A binder to this site on the bacterial large ribosomal subunit protein uL23 has to cover a chemically mixed surface. Aliphatic and aromatic side chains from strands, helices and loops lie beside charged ones, so the problem is to bury the nonpolar surface without leaving a charge deprived of both water and a partner. Every structure and effect described here is a prediction, and none rests on a binding measurement.

The target sequence is: MRDPRTIILAPIITEKSMYLKEKYNQVSFWVDPSANKIEIKKAVEDLFKVKVVDVQTIRVKGKPKGGFRNPGRTSIRKKAIVRLAEGQTIEFFETL

The starting binder is a 120-residue nanobody: QVQLVESGGGMVQPGGSLRLSCAASGFTFRDYWMSWVRRAPGKGPEWVSYIFLSNDFTIYADSVKGRFTISRDNAKNTLYLQMNSLKPEDTALYYCARIKGFVIGSYDYWGQGTQVTVSS

Residues are numbered sequentially along each chain, without an antibody numbering scheme. All substitutions are in the binder, and each mutant is built on and compared with the best design so far, initially the starting nanobody.

F52L, in CDR2, is predicted to diminish binding. F52 rests against A10 and P11 on a target strand, and with leucine in its place the binder has no reliable modelled position. Aromatic rings often stack well on proline, and a branched side chain may be a poor replacement for that flat face.

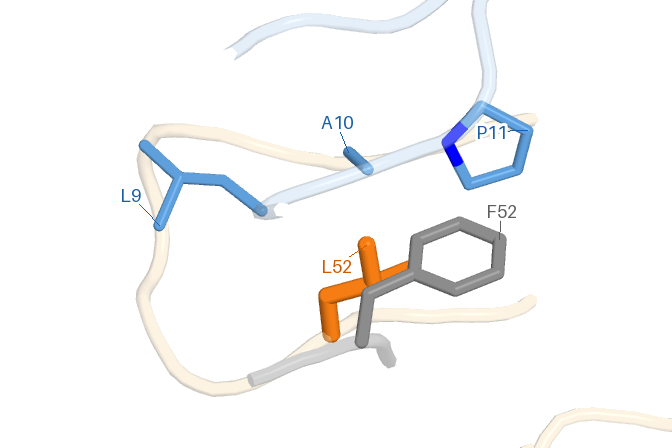
F52L near target L9, A10 and P11, with the old side chain in gray, the new one in orange and target residues in blue. Each close-up shows one of several predicted models, with close polar atoms joined by dashes; the text follows the consensus of the predictions, so the two can differ.

In CDR1, W33Y is predicted to be harmful. W33 also lies against the target's P11, and the tyrosine mutant cannot be placed with confidence. Aromatic character alone seems insufficient here, perhaps because the smaller ring covers less surface than the indole.

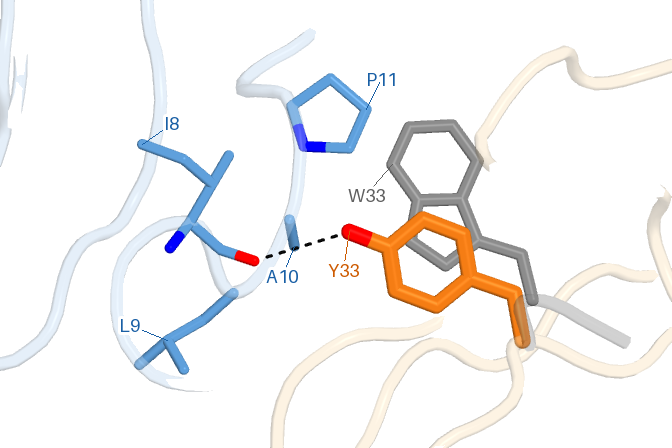
W33Y beside the target stretch from I8 to P11.

Combining F52M with D56Q in CDR2 is predicted to diminish binding. The binder gives up its ring against target A10 and P11, while D56 has no consistent contact to lose, and no dependable complex emerges. The methionine is the likelier cause, though this mutant does not separate the two substitutions.

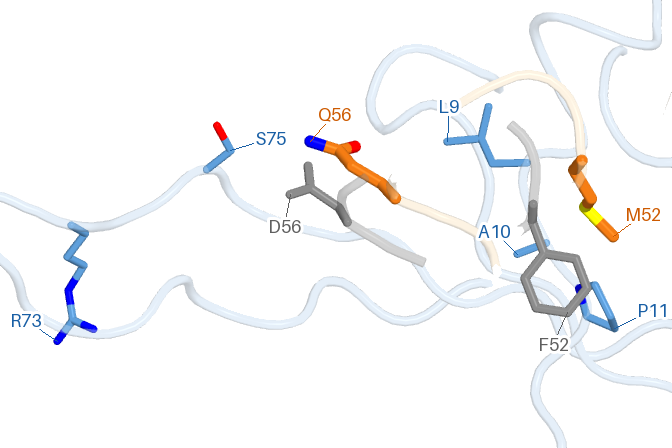
F52M and D56Q with target L9, A10, P11, R73 and S75.

The CDR3 substitution G105L is predicted to be harmful. G105 only grazes the target's E94 and L96, and the leucine mutant has no convincing docked arrangement. There may be too little room for a side chain, or the loop may need glycine's backbone freedom; the contacts do not settle which.

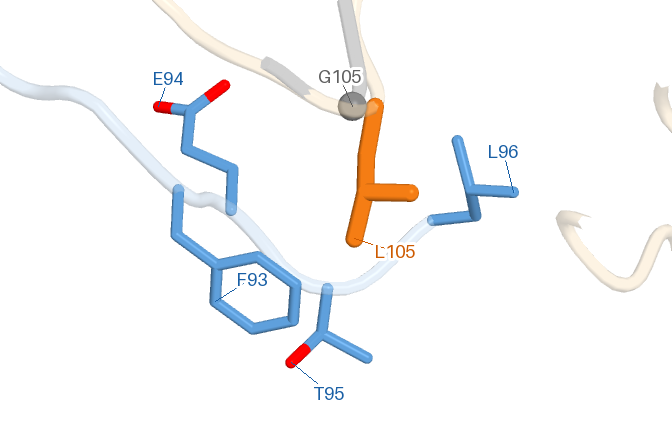
G105L laid onto the earlier design's pose, beside target F93, E94, T95 and L96.

With F52V, binding is predicted to diminish. The ring that meets target A10 and P11 is gone, and the binder's placement becomes uncertain. Valine is nonpolar but short and branched near the backbone, so it probably cannot cover the same patch.

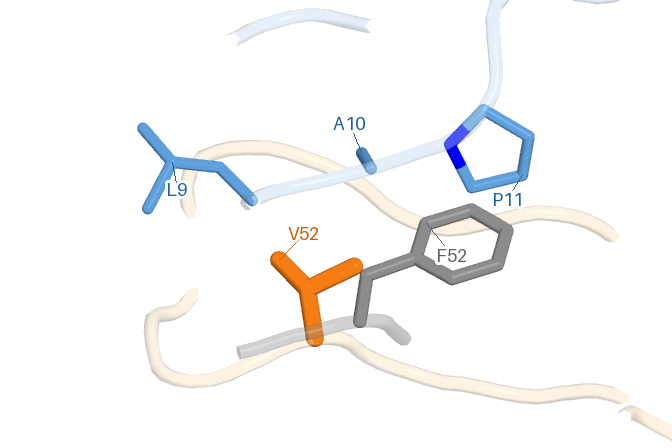
F52V opposite target L9, A10 and P11.

A mutant carrying both F52L and I104F is predicted to be harmful. In the starting design, I104 of CDR3 makes backbone hydrogen bonds with target F92 and E94 and nestles against F92 and F93. The mutant gives no trustworthy structure for comparison. Since F52L is unfavorable alone, the effect of phenylalanine at 104 remains unknown.

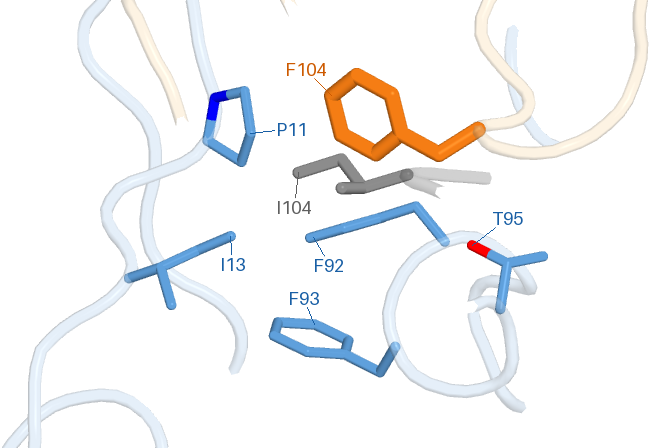
I104F among target P11, I13, F92, F93 and T95.

F57Y is predicted to be harmless, with no clear gain. F57 in CDR2 touches the target's L9, A10, W30 and R77. Tyrosine keeps all but R77, and elsewhere the binder's D31 gains a backbone hydrogen bond to target R5. The shared ring appears to do the same job with or without a hydroxyl, and the starting design remains the best so far.

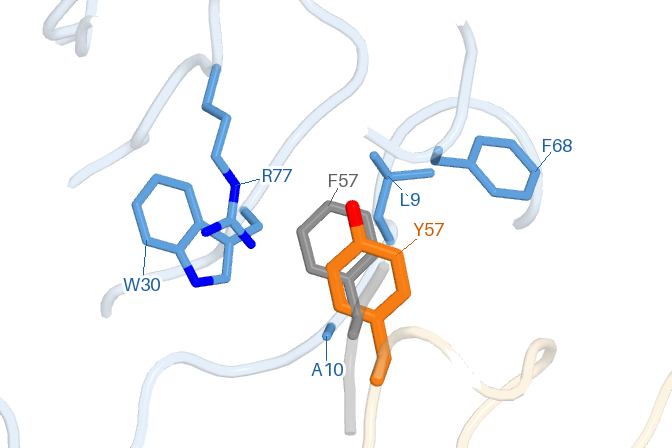
F57Y with target L9, A10, W30, F68 and R77.

Together, L53W and Y107F are predicted to boost binding. L53 in CDR2 only brushes the target's R5, I8 and L9, whereas tryptophan sits firmly against them and reaches L47. Its broad indole suits a patch formed by aliphatic side chains and the stem of an arginine. In CDR3, F107 loses the contact that Y107 makes with target L96. Elsewhere, the binder's W33 now meets target F92, and its V103 meets target F93. The contacts point to tryptophan as the source of the gain, but this pair alone cannot establish that. Both substitutions are carried forward.

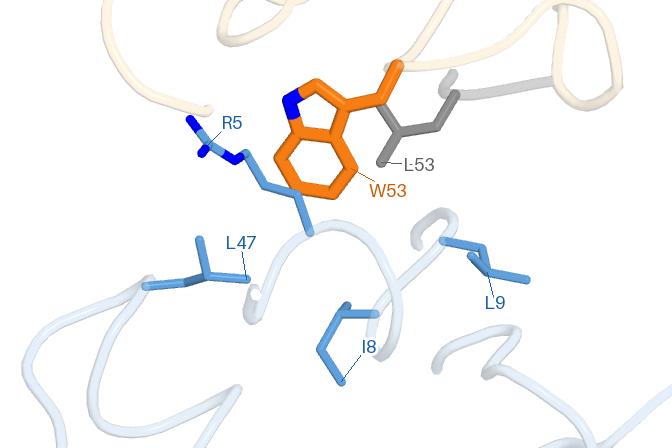
L53W beside target R5, I8, L9 and L47.

On this new background, F57A is predicted to diminish binding. Phenylalanine covers the target's L9, A10 and W30, while alanine retains only a faint contact with A10. Given that tyrosine is tolerated, the position seems to need a side chain large enough to span this part of the strands.

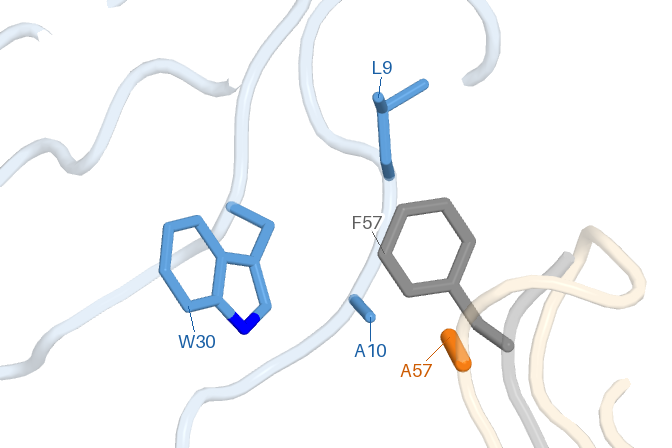
F57A facing target L9, A10 and W30.

The reversion W53L is predicted to be very harmful. It removes the indole from target R5, I8, L9 and L47, and the complex is no longer modelled reliably. Because the binder's F107 stays in place, this mutant isolates position 53: the improved design depends on tryptophan, and Y107F alone does not sustain it.

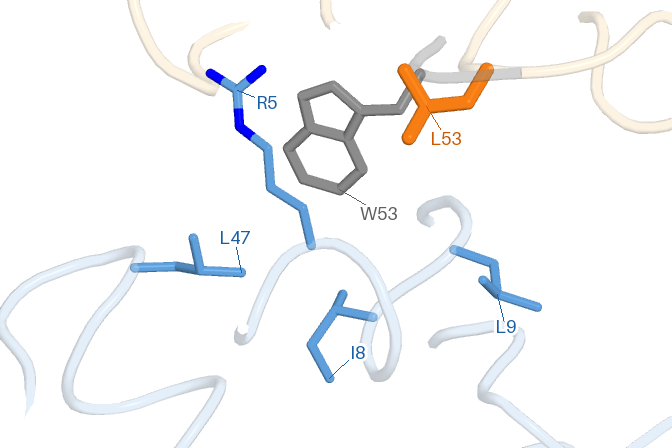
W53L with target R5, I8, L9 and L47.

F52M, on its own, is predicted to diminish binding sharply. Without the ring against target A10 and P11, the binder has no well-defined placement, even with W53 present. Methionine is flexible and approaches phenylalanine in size, so its failure alongside leucine and valine suggests that shape matters here as well as hydrophobicity.

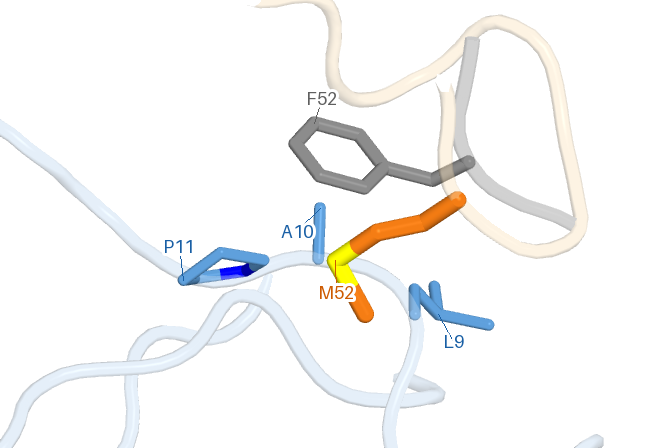
F52M next to target L9, A10 and P11.

Pairing D31Y with F52S is predicted to be strongly harmful. D31 in CDR1 lies against the target's R5 and forms a salt bridge with it, while F52 covers target A10 and P11. No credible complex is obtained once both are replaced. A small polar serine fits the pattern of losses at 52, but the share of D31Y cannot be read from this pair.

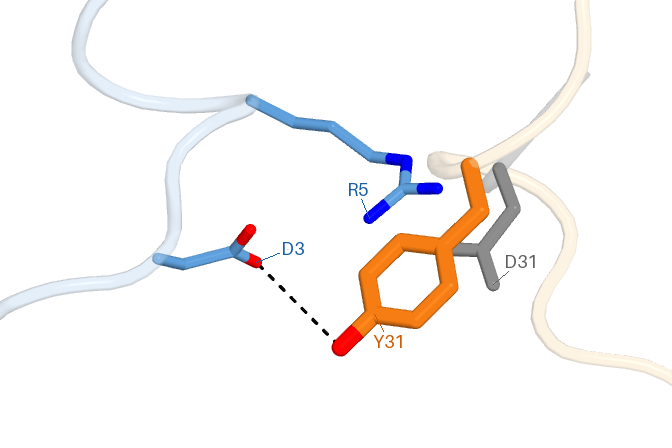
D31Y near target D3 and R5.

V103M, in CDR3, is predicted to leave binding about the same. Valine and methionine both lean on F93 and E94 in a target loop. The longer side chain finds no additional partner, which may explain the lack of benefit, and valine is kept.

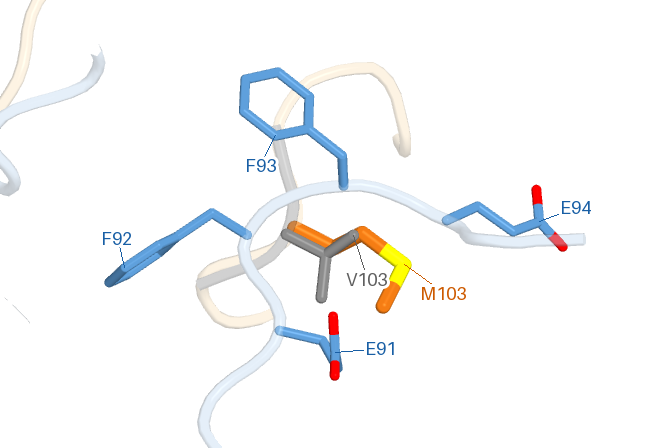
V103M alongside target E91, F92, F93 and E94.

Shortening the neighboring side chain with I104V is predicted to be harmful. In the best design so far, I104 touches target F93 and makes a backbone hydrogen bond with F92. Valine preserves both and adds a backbone bond to target E94, so the contacts do not explain the loss. One possibility is that the smaller side chain buries less nonpolar surface.

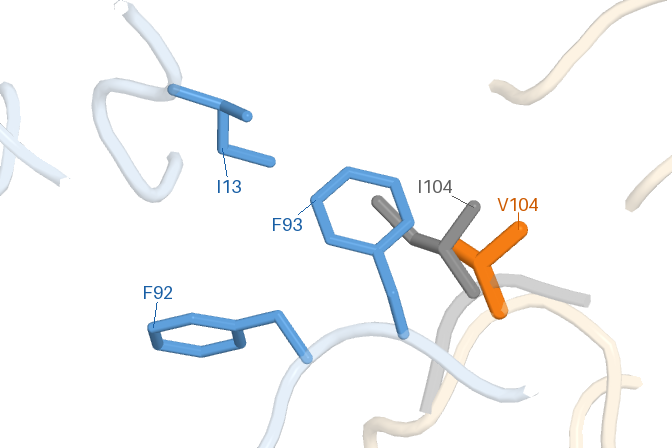
I104V with target I13, F92 and F93.

D31Y by itself is predicted to be helpful. Tyrosine gives up the salt bridge to target R5 but still lies against that residue, and the binder's R30 gains a salt bridge with target D3. An aromatic ring is a good partner for arginine, and removing a negative charge near D3 may favor the new pairing. The result also suggests that F52S is responsible for the loss in the earlier double mutant. Y31 joins the best design so far.

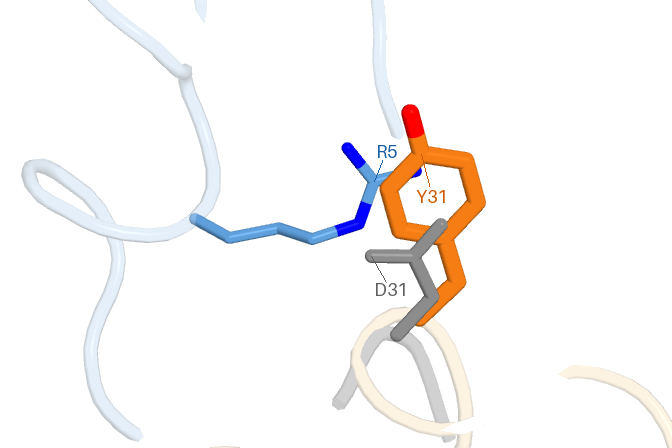
D31Y beside target R5.

I104L is predicted to boost binding. Leucine keeps the contact with target F93 and the backbone hydrogen bond to F92, and adds one to E94. Valine makes the same bonds with the opposite outcome, so the added bond cannot be the whole explanation. More plausibly, leucine retains isoleucine's bulk while branching farther from the backbone, which lets it fit the target loop better. L104 is carried forward.

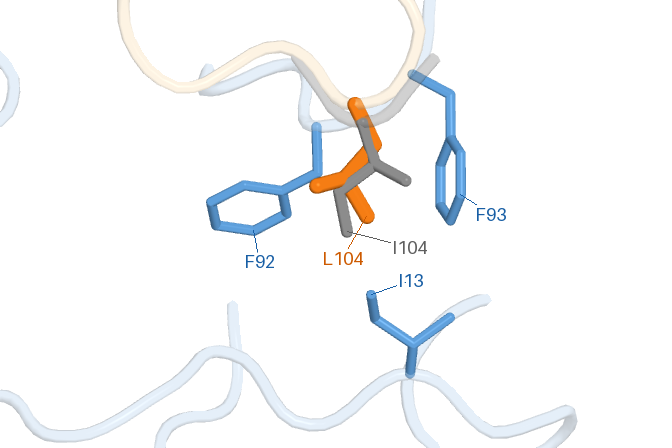
I104L near target I13, F92 and F93.

At the same position, L104H is predicted to diminish binding greatly. Histidine touches the target's F92 and L96 instead of F93, and the backbone hydrogen bonds to F92 and E94 disappear. The binder's V103 also loses its hold on target F93 and E94. A polar ring appears to fit poorly enough here to displace this stretch of CDR3, so leucine stays.

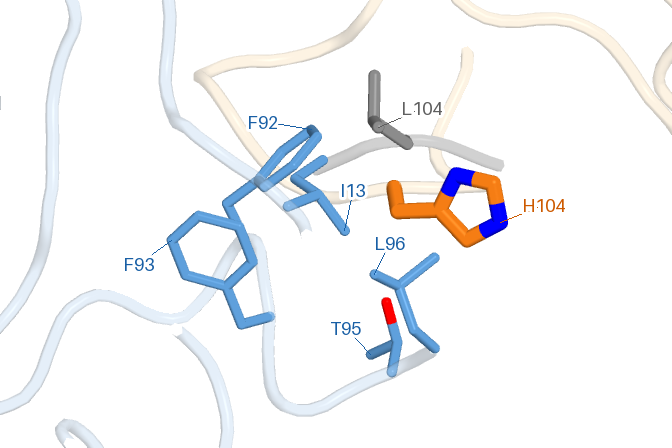
L104H among target I13, F92, F93, T95 and L96.

F102Y, in CDR3, is predicted to be harmless but to bring no advantage. Either ring rests on the target's helical residues L47 and F48, suggesting that the hydroxyl is accommodated without contributing much. Phenylalanine is retained.

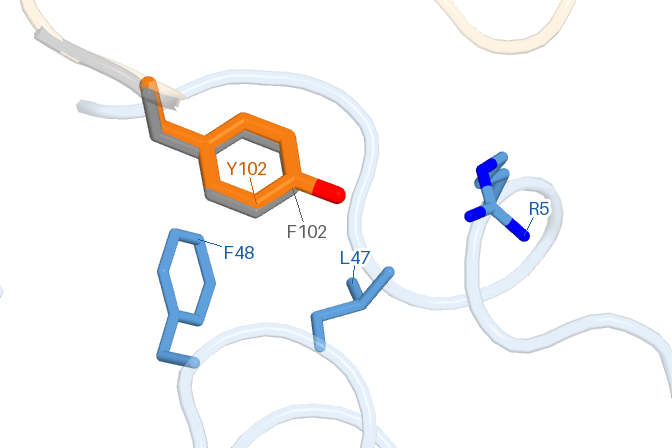
F102Y with target R5, L47 and F48.

The best design overall carries D31Y, L53W, I104L and Y107F. It is predicted to bind far better than the starting nanobody, and its interface is modelled with confidence.

Its sequence is: QVQLVESGGGMVQPGGSLRLSCAASGFTFRYYWMSWVRRAPGKGPEWVSYIFWSNDFTIYADSVKGRFTISRDNAKNTLYLQMNSLKPEDTALYYCARIKGFVLGSFDYWGQGTQVTVSS

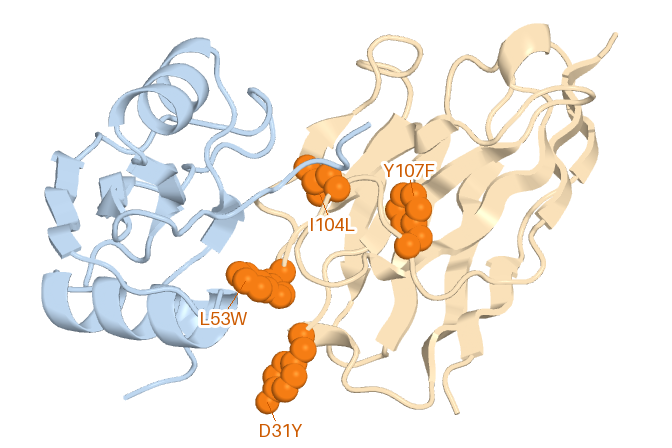
The whole final complex, with the target in pale blue, the binder in pale orange and the side chains that differ from the start as orange spheres.

For this target, the predictions favor a binder that lays broad aromatic side chains across the strands and their surroundings. The binder's F52 covers target A10 and P11, its W33 meets target P11 and F92, and its W53 spans target R5, I8, L9 and L47. Either phenylalanine or tyrosine serves at binder position 57, against target L9, A10 and W30, and at 102, against target L47 and F48. At the charged edge, tyrosine is preferred to aspartate at 31, lying on target R5 while the binder's R30 pairs with target D3.

Along the target loop from F92 to E94, the predictions favor backbone hydrogen bonding from CDR3 with a well-fitted aliphatic side chain. Leucine is the best of those tried at binder position 104, and valine or methionine is acceptable at 103. F107 is present without any evidence of a benefit of its own. The choices predicted to diminish binding, and so to avoid, are nonaromatic residues at 52, smaller replacements such as tyrosine at 33, leucine at 53 or alanine at 57, valine or histidine at 104, and leucine in place of G105.